A phenylalanine sits on one of the strands of the target, a DUF4198 domain-containing protein from Bacillales, in a site that also includes valines, isoleucines, threonines, a lysine and an arginine. The binder is a 92-residue minibinder. All structures and binding changes here are computed predictions, not laboratory measurements.

Target sequence: MSSIKGTKRKKATMTMIAVPTIIVARETSNLSGQVKVNGRPKPGIVVVFATENTFGVVIPAFTITDAKGNFTAKFRSFINPDQPGFRAVTVTAALPSFPGISASSVIAILRGPGSRNKVNRRKIVQRNSAKVRSVGKTKLVLRK

Starting binder: MDFNDFFSKEELKEIEKLFEESSNSSLSKAFLKEVKKLKKSGDKEDFKEYIESSLDAAEKYEKQNPGDPEAEFFLKFMQILSKFKDILGINE

Here is the predicted structure of the unmutated complex.
Amino acid sequence: MSSIKGTKRKKATMTMIAVPTIIVARETSNLSGQVKVNGRPKPGIVVVFATENTFGVVIPAFTITDAKGNFTAKFRSFINPDQPGFRAVTVTAALPSFPGISASSVIAILRGPGSRNKVNRRKIVQRNSAKVRSVGKTKLVLRK
Amino acid sequence: MDFNDFFSKEELKEIEKLFEESSNSSLSKAFLKEVKKLKKSGDKEDFKEYIESSLDAAEKYEKQNPGDPEAEFFLKFMQILSKFKDILGINE
């Protein structure tokens, strides 16, 4: 009788990361994650995004998990280079089909480049941008 | 930009009806909050990219879920909003 399962309710989980987690004003961070239902990656799940306040926006408004249960999006900062200090923004993904299931990533937004960080900032932006574009194009083949 | 200058009175009534109907949907409410942020804080290119990518997502969702009322609602809503990109010069 080991074939009898007590699973009466679907359990969903979701992960999401932002890469990079530190950006300079007006830059983007790429969001990626995975949705699982009952422990298995689940395609065709709507994932909606929200950001706190007016520090930026996630593009697109929602996405759909691919054949491997994966999703991607990007966060775009509205923070002007002239603003002092930095801002932290929480980006949240949620599943309309599974109320109460969400994932969050925190992105730090620095003001524009200072003279002492110029070189390091350029290297980080170039490396992350190339990585992200590669992943984004690969994602376009959702049914494979 | 002023949405009232770019839509007919009939289109504005339809948009208002869709917003009222969407108040009972967490997806619709989250979308409307993001649109308001973008209108206040974004620029023309951010608005264009957000609308175009969201319309594409709505089309894929409806194709994958034919007859789903929420999928149909989002597609209709995004099609109505896409008319802004023509009037605002967002199309290339």

The first mutant changes Phe31 to Tyr and Glu34 to Tyr in the binder's second helix, and it ranks lower than the starting design. Neither sequence settles into a reliable position on the target, so contacts cannot explain the difference. The starting design stays.

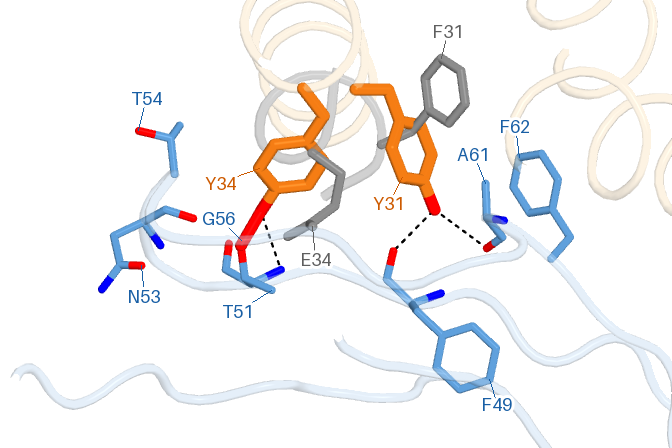
Phe31 to Tyr and Glu34 to Tyr near target Thr51, Ala61 and Phe62, with the old binder laid onto the new pose, old side chains gray, new ones orange and target residues blue. These views use one predicted model apiece and draw its polar contacts as dashes; the text follows the consensus of the predictions, so the two can differ.

Changing Asn24 to Ser, Leu27 to Ile and Gly42 to Ile greatly improves predicted binding. The binder now docks in a defined way, with Ile27 of the second helix against the target's Val46 and Phe62, and Ile42, in the following loop, against the target's Phe78. Ser24 has no lasting contact. The isoleucines plausibly cover exposed hydrophobic surface, though no change is tested alone. This becomes the best design so far.

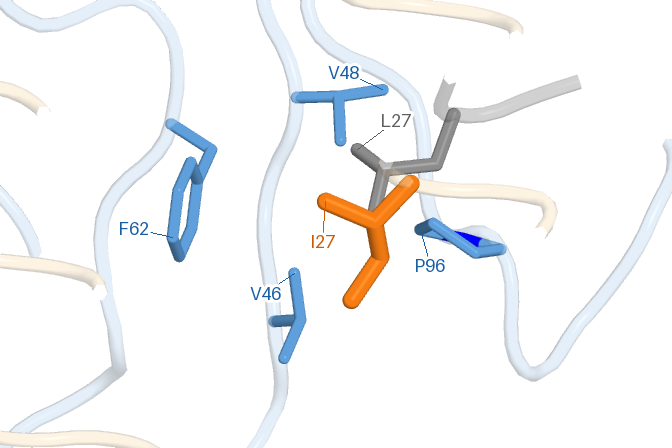
Leu27 to Ile, with target Val46, Val48, Phe62 and Pro96.

With Ser26 to Asn and Asp46 to Gln, the modelled interaction gets much weaker, and the pair is dropped. Ser26 only grazes the target's Pro96, but Asp46, in the third helix, forms a salt bridge with the target's Arg76 and rests against its Phe78. The mutant has no dependable pose. Losing the negative charge is a likely cause, although Asn26 may contribute.

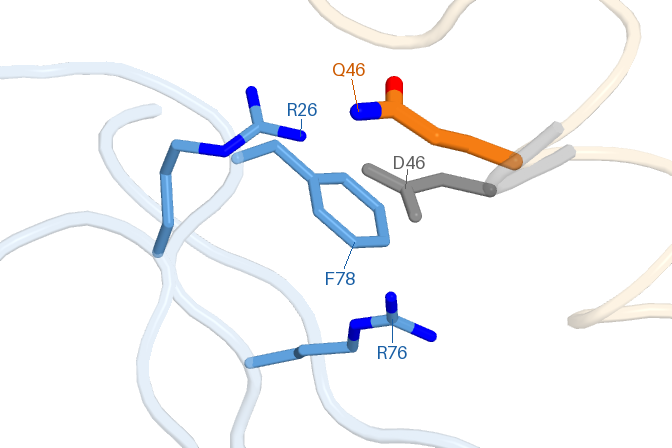
Asp46 to Gln, with target Arg26, Arg76 and Phe78.

Ala57 to Leu, in the third helix, is predicted to bind worse and is not kept. The alanine lies against the target's Phe62, and leucine reaches its Pro60 and Thr63 as well. The wider contact brings no benefit, perhaps because the helix already sits too close for a bulky side chain.

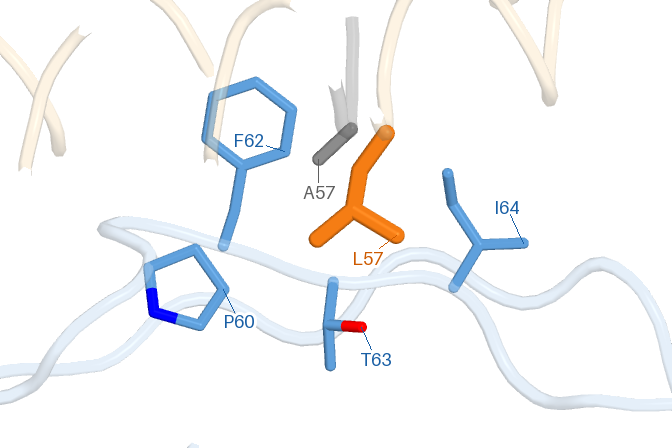
Ala57 to Leu, with target Pro60, Phe62, Thr63 and Ile64.

The combination of Tyr50 to Glu, Ala57 to Trp and Phe74 to Trp ranks far lower and is discarded. Beforehand, Tyr50 covers the target's Val57, Val58 and Ala61, while Ala57 and the fourth helix's Phe74 both meet the target's Phe62. Afterwards the docking is uncertain. A charge on a hydrophobic strand, crowding by the tryptophans, or both could be responsible.

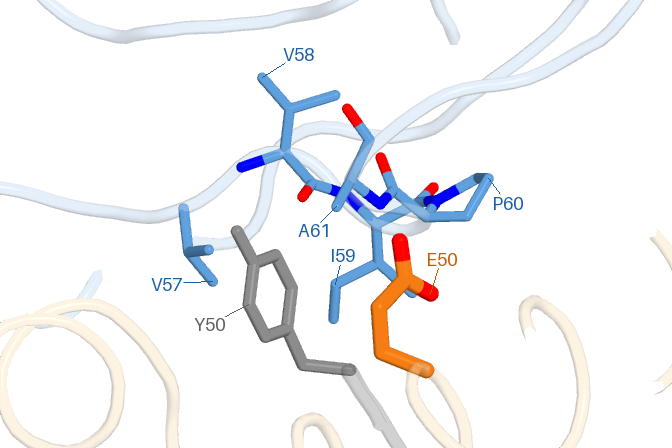
Tyr50 to Glu, laid onto the earlier design's pose, with the target stretch from Val57 to Ala61.

Glu34 to Tyr on its own is predicted to be strongly deleterious, so the glutamate stays. It lies against the target's Ala50 and hydrogen-bonds to the backbone and side chain of the target's Thr51. With tyrosine, no reliable pose emerges. A rigid ring may fit this polar spot less easily than a flexible glutamate.

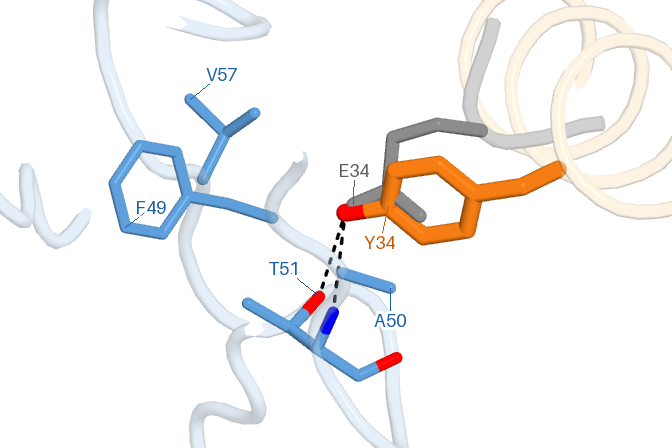
Glu34 to Tyr, with target Phe49, Ala50, Thr51 and Val57.

Phe31 to Tyr alone reduces predicted binding and is set aside. Either ring packs against the target's Ala61, but in the mutant the binder's Ala58 loses touch with the target's Phe62. The added hydroxyl may be awkward in this nonpolar spot and shift the neighbouring helix.

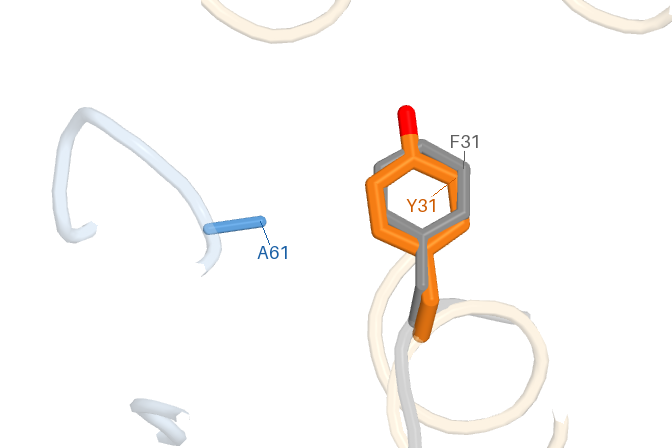
Phe31 to Tyr, with target Ala61.

When Glu49 is changed to Pro, the binder is predicted to bind far worse, and the change is dropped. Glu49 leans on the target's Ile59 and forms salt bridges with its Lys74 and Arg76. Proline removes the charge and tends to distort helices, either of which could explain why the docking becomes uncertain.

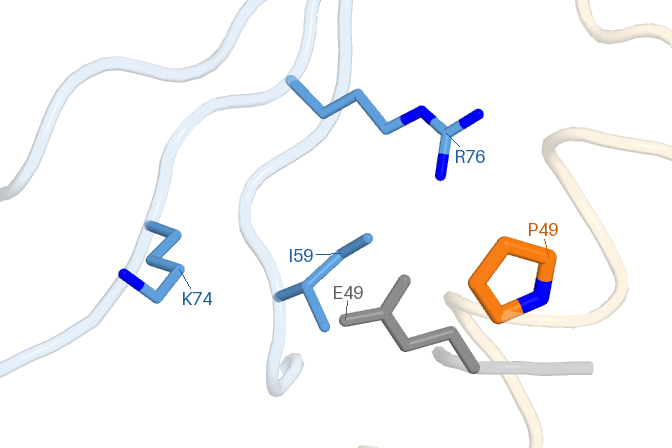
Glu49 to Pro, with target Ile59, Lys74 and Arg76.

Asp43 to Pro, in the loop before the third helix, makes the modelled interaction stronger. The aspartate only brushes the target's Arg26, whereas proline packs against the target's Phe78. Proline rings sit well on aromatic rings, and this one may also stiffen the loop. The mutant is now the best design so far.

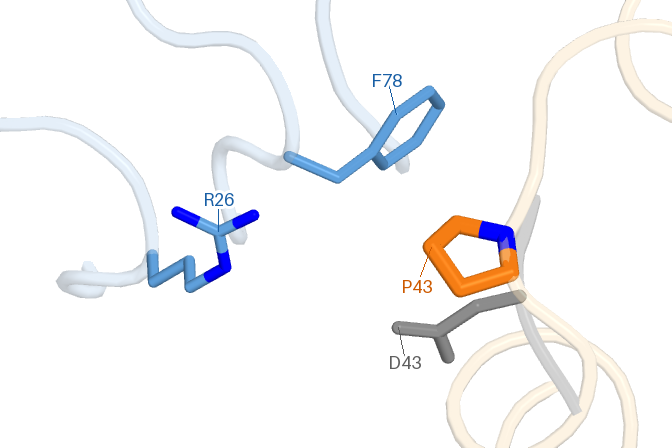
Asp43 to Pro, with target Arg26 and Phe78.

A mutant carrying Val35 to Gln and Ala57 to Asn ranks lower and is not kept. Gln35 grazes the target's Ala61, where valine had no steady contact. Asn57 stays against the target's Phe62, hydrogen-bonds to its backbone and reaches Ile64 beyond it. However, the binder's Ile27 and Ala30 lose the target's Val46 and Val48, and Glu34 loses its bond to the target's Thr51 backbone. These losses may outweigh the gains, which include Phe31 and Phe74 reaching the target's Phe62 and Val46.

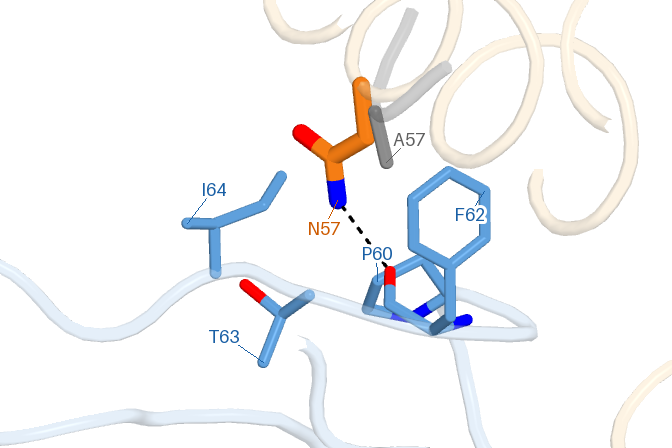
Ala57 to Asn, with target Pro60, Phe62, Thr63 and Ile64.

Ala30 to Gly, Leu38 to Phe and Pro43 to Glu together reduce predicted binding sharply, and none is retained. Glycine gives up the alanine's contact with the target's Val48. Glu43 trades packing on the target's Phe78 for a salt bridge with its Arg26. Phe38 keeps the target's Val57 and adds Asn53, to which the binder's Glu34 now bonds, while Glu34 and Lys37 each lose a hydrogen bond to the target's Thr51. The new polar contacts apparently do not repay the losses.

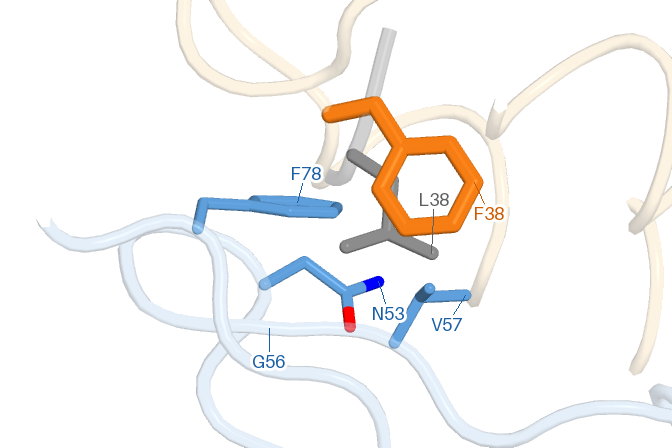
Leu38 to Phe, with target Asn53, Gly56, Val57 and Phe78.

Pro43 to Ile is predicted to bind worse, so proline stays. Isoleucine loses the contact with the target's Phe78 and only skims its Arg26. This suggests that proline's shape matters more here than hydrophobicity alone.

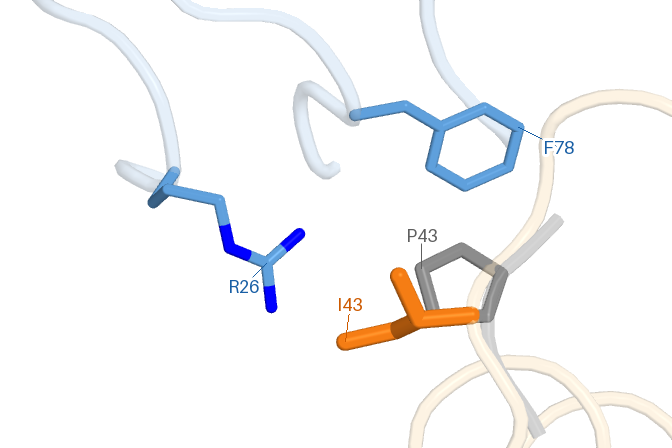
Pro43 to Ile, with target Arg26 and Phe78.

After Ala57 to Asn and Asn65 to His, predicted binding is essentially unchanged, and the best design so far stands. Asn57 again packs against the target's Phe62 and bonds to its backbone. His65, in a loop, grazes the target's Gly44, where asparagine had no lasting contact, and the binder's Tyr50 gains the target's Ile59 and Pro60. Asparagine thus seems tolerable at position 57, but the added contacts bring no evident advantage.

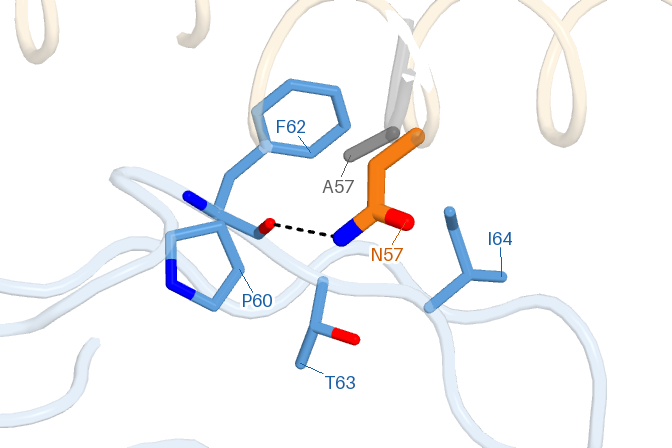
Ala57 to Asn, with target Pro60, Phe62, Thr63 and Ile64.

Pairing Leu38 to Asp with Pro43 to Thr weakens the modelled interaction greatly, and both are discarded. Position 38 leaves the target's Val57 and just brushes its Thr54, while position 43 leaves the target's Phe78 and just brushes its Arg26. The binder's Ile42 also loses that valine, and Lys37 loses a hydrogen bond to the target's Thr51. Polar replacements probably leave this hydrophobic patch poorly covered.

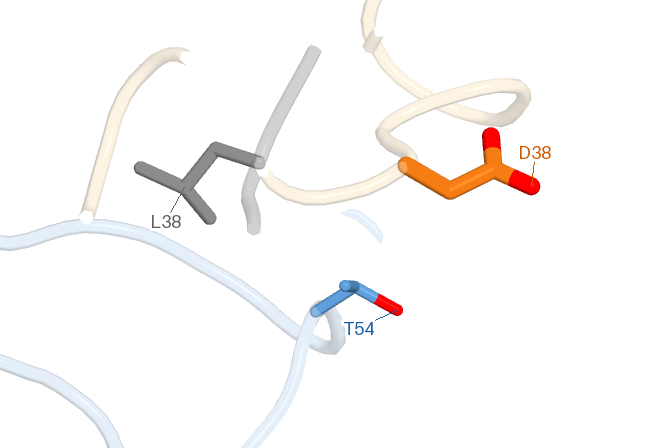
Leu38 to Asp, with the old binder laid onto the new pose, beside target Thr54.

Ser41 to Tyr with Phe74 to Leu is predicted to be beneficial. In the loop, serine hardly reaches the target's Thr54 and Phe78, whereas tyrosine packs against both. Leu74 keeps the contact with the target's Phe62. The binder's Ile27 and Tyr50 pick up the target's Phe62 and Ile59, while Ala30 loses the target's Val48. Fuller cover of Phe78 is a plausible reason, but the changes are not separated. Both carry forward in the best design so far.

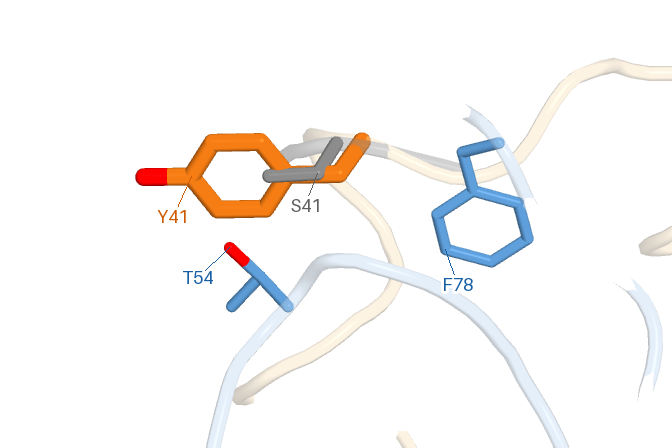
Ser41 to Tyr, with target Thr54 and Phe78.

Changing Tyr50 to Asp and Tyr61 to Val gives a mutant that ranks far lower and is dropped. Tyr50 spans the target's Val57, Val58, Ile59 and Ala61, and Tyr61, further along the third helix, covers the target's Val46 and Ile64. Without them the pose is unreliable, probably because short side chains, one of them charged, cannot cover the same nonpolar surface.

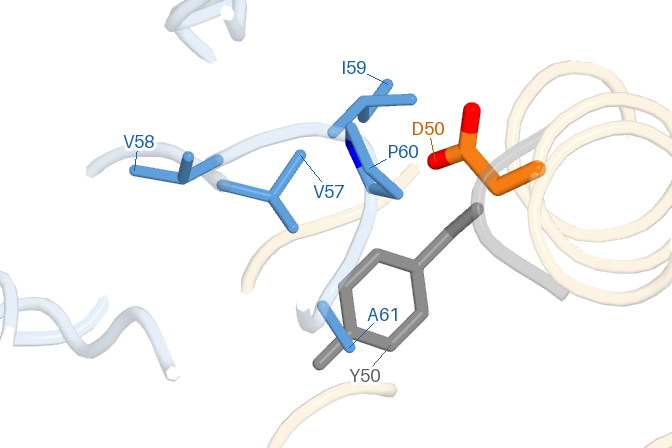
Tyr50 to Asp, laid onto the earlier design's pose, with the target stretch from Val57 to Ala61.

Leu38 to Tyr, Ile42 to Tyr and Ser54 to Tyr are jointly predicted to be highly deleterious and are not adopted. Leu38 and Ile42 share the target's Val57, and Ile42 also meets its Phe78. Ser54 lies against the target's Phe62 and hydrogen-bonds to the backbone of its Ala61. The mutant has no well-defined docking, which suggests that at least one of these positions lacks room for a ring.

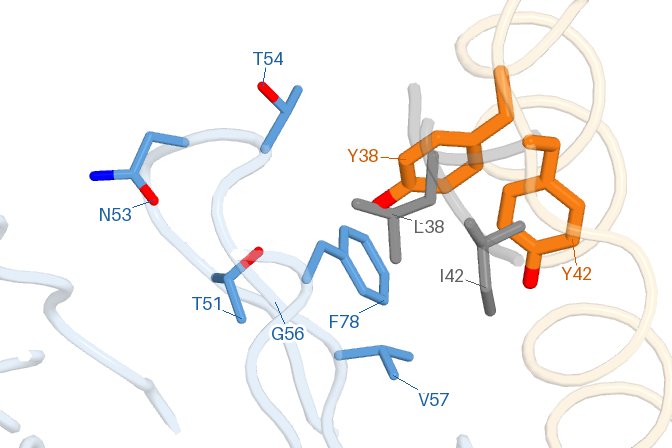
Leu38 to Tyr and Ile42 to Tyr, laid onto the earlier design's pose, with target Asn53, Thr54, Val57 and Phe78.

With Glu34 to Tyr, Ala57 to Asn and Leu74 to Phe, the binder is predicted to bind much worse, so it is set aside. This time Tyr34 reproduces the glutamate's contacts with the target's Ala50 and Thr51. Asn57 adds its bond to the target's Phe62 backbone, and Phe74 extends to the target's Val46 and Val48. Yet the binder's Ile27 loses the target's Val46 and Phe62, and Lys37 loses its bond to the target's Thr51 backbone. The second helix may be displaced, though the contacts only partly explain so large a drop.

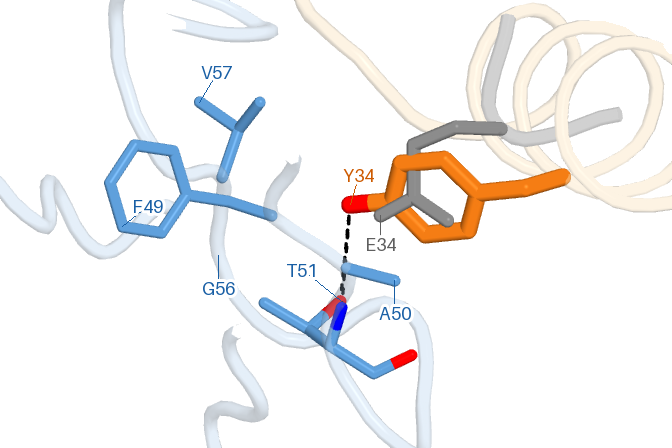
Glu34 to Tyr, with target Phe49, Ala50, Thr51, Gly56 and Val57.

The set of Lys39 to Ile, Pro43 to Asp and Tyr50 to Met is predicted to be about neutral and is not carried forward. Position 39 has no steady target contact either way, and Asp43 gives up the target's Phe78. Met50 holds the target's Val57 and Ala61 but not Val58 or Ile59, and the binder's Lys37 loses the target's Thr54. The contacts do not explain why this costs so little. Methionine may supply enough hydrophobic cover, and Tyr41 may make the proline less important.

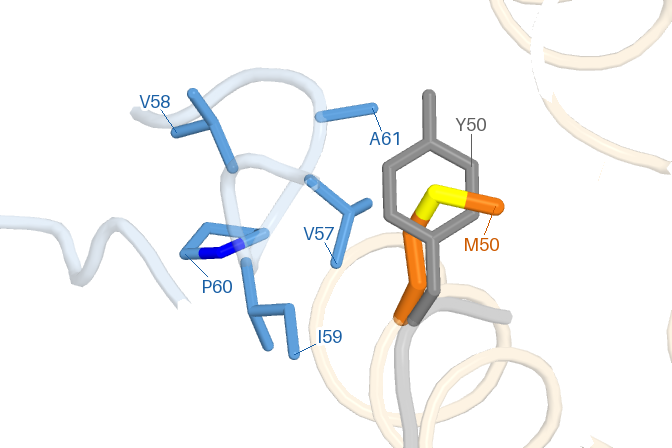
Tyr50 to Met, with the target stretch from Val57 to Ala61.

The best design overall carries Asn24 to Ser, Leu27 to Ile, Ser41 to Tyr, Gly42 to Ile, Asp43 to Pro and Phe74 to Leu. It ranks far higher than the start and has a confidently predicted interface.

Final binder: MDFNDFFSKEELKEIEKLFEESSSSSISKAFLKEVKKLKKYIPKEDFKEYIESSLDAAEKYEKQNPGDPEAEFLLKFMQILSKFKDILGINE

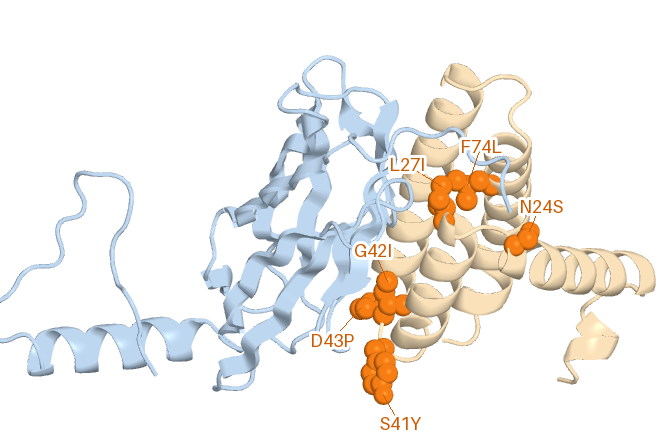
The whole final complex, with the target pale blue, the binder pale orange and side chains that differ from the start as orange spheres.

The predictions favor close-fitting hydrophobic cover of the target's Phe62 and Phe78. Around Phe62, the binder uses Ile27, Leu74 and Met78, along with the small Ser54, Ala57 and Ala58. Around Phe78, it uses Tyr41, Ile42 and Pro43. The target's stretch from Val57 to Ala61 suits the binder's Phe31, Leu38 and a large uncharged residue at position 50, tyrosine or possibly methionine, while Tyr61 covers the target's Val46 and Ile64. Polar contacts complete the modelled interface: the binder's Glu34 and Lys37 hydrogen-bond to the target's Thr51, and the acidic Asp46 and Glu49 face the target's Lys74 and Arg76.

The predictions argue most directly against tyrosine at binder positions 31 and 34, leucine at 57, isoleucine at 43 and proline at 49. Combined mutants also caution against acids at 38 or 50, loss of the charge at 46, and aromatic rings at 38, 42, 54 or 57. Extra contacts alone are a poor guide, and the favored designs are those that add packing while preserving the hydrogen bonds to the target's Thr51 and the fit around its Phe62.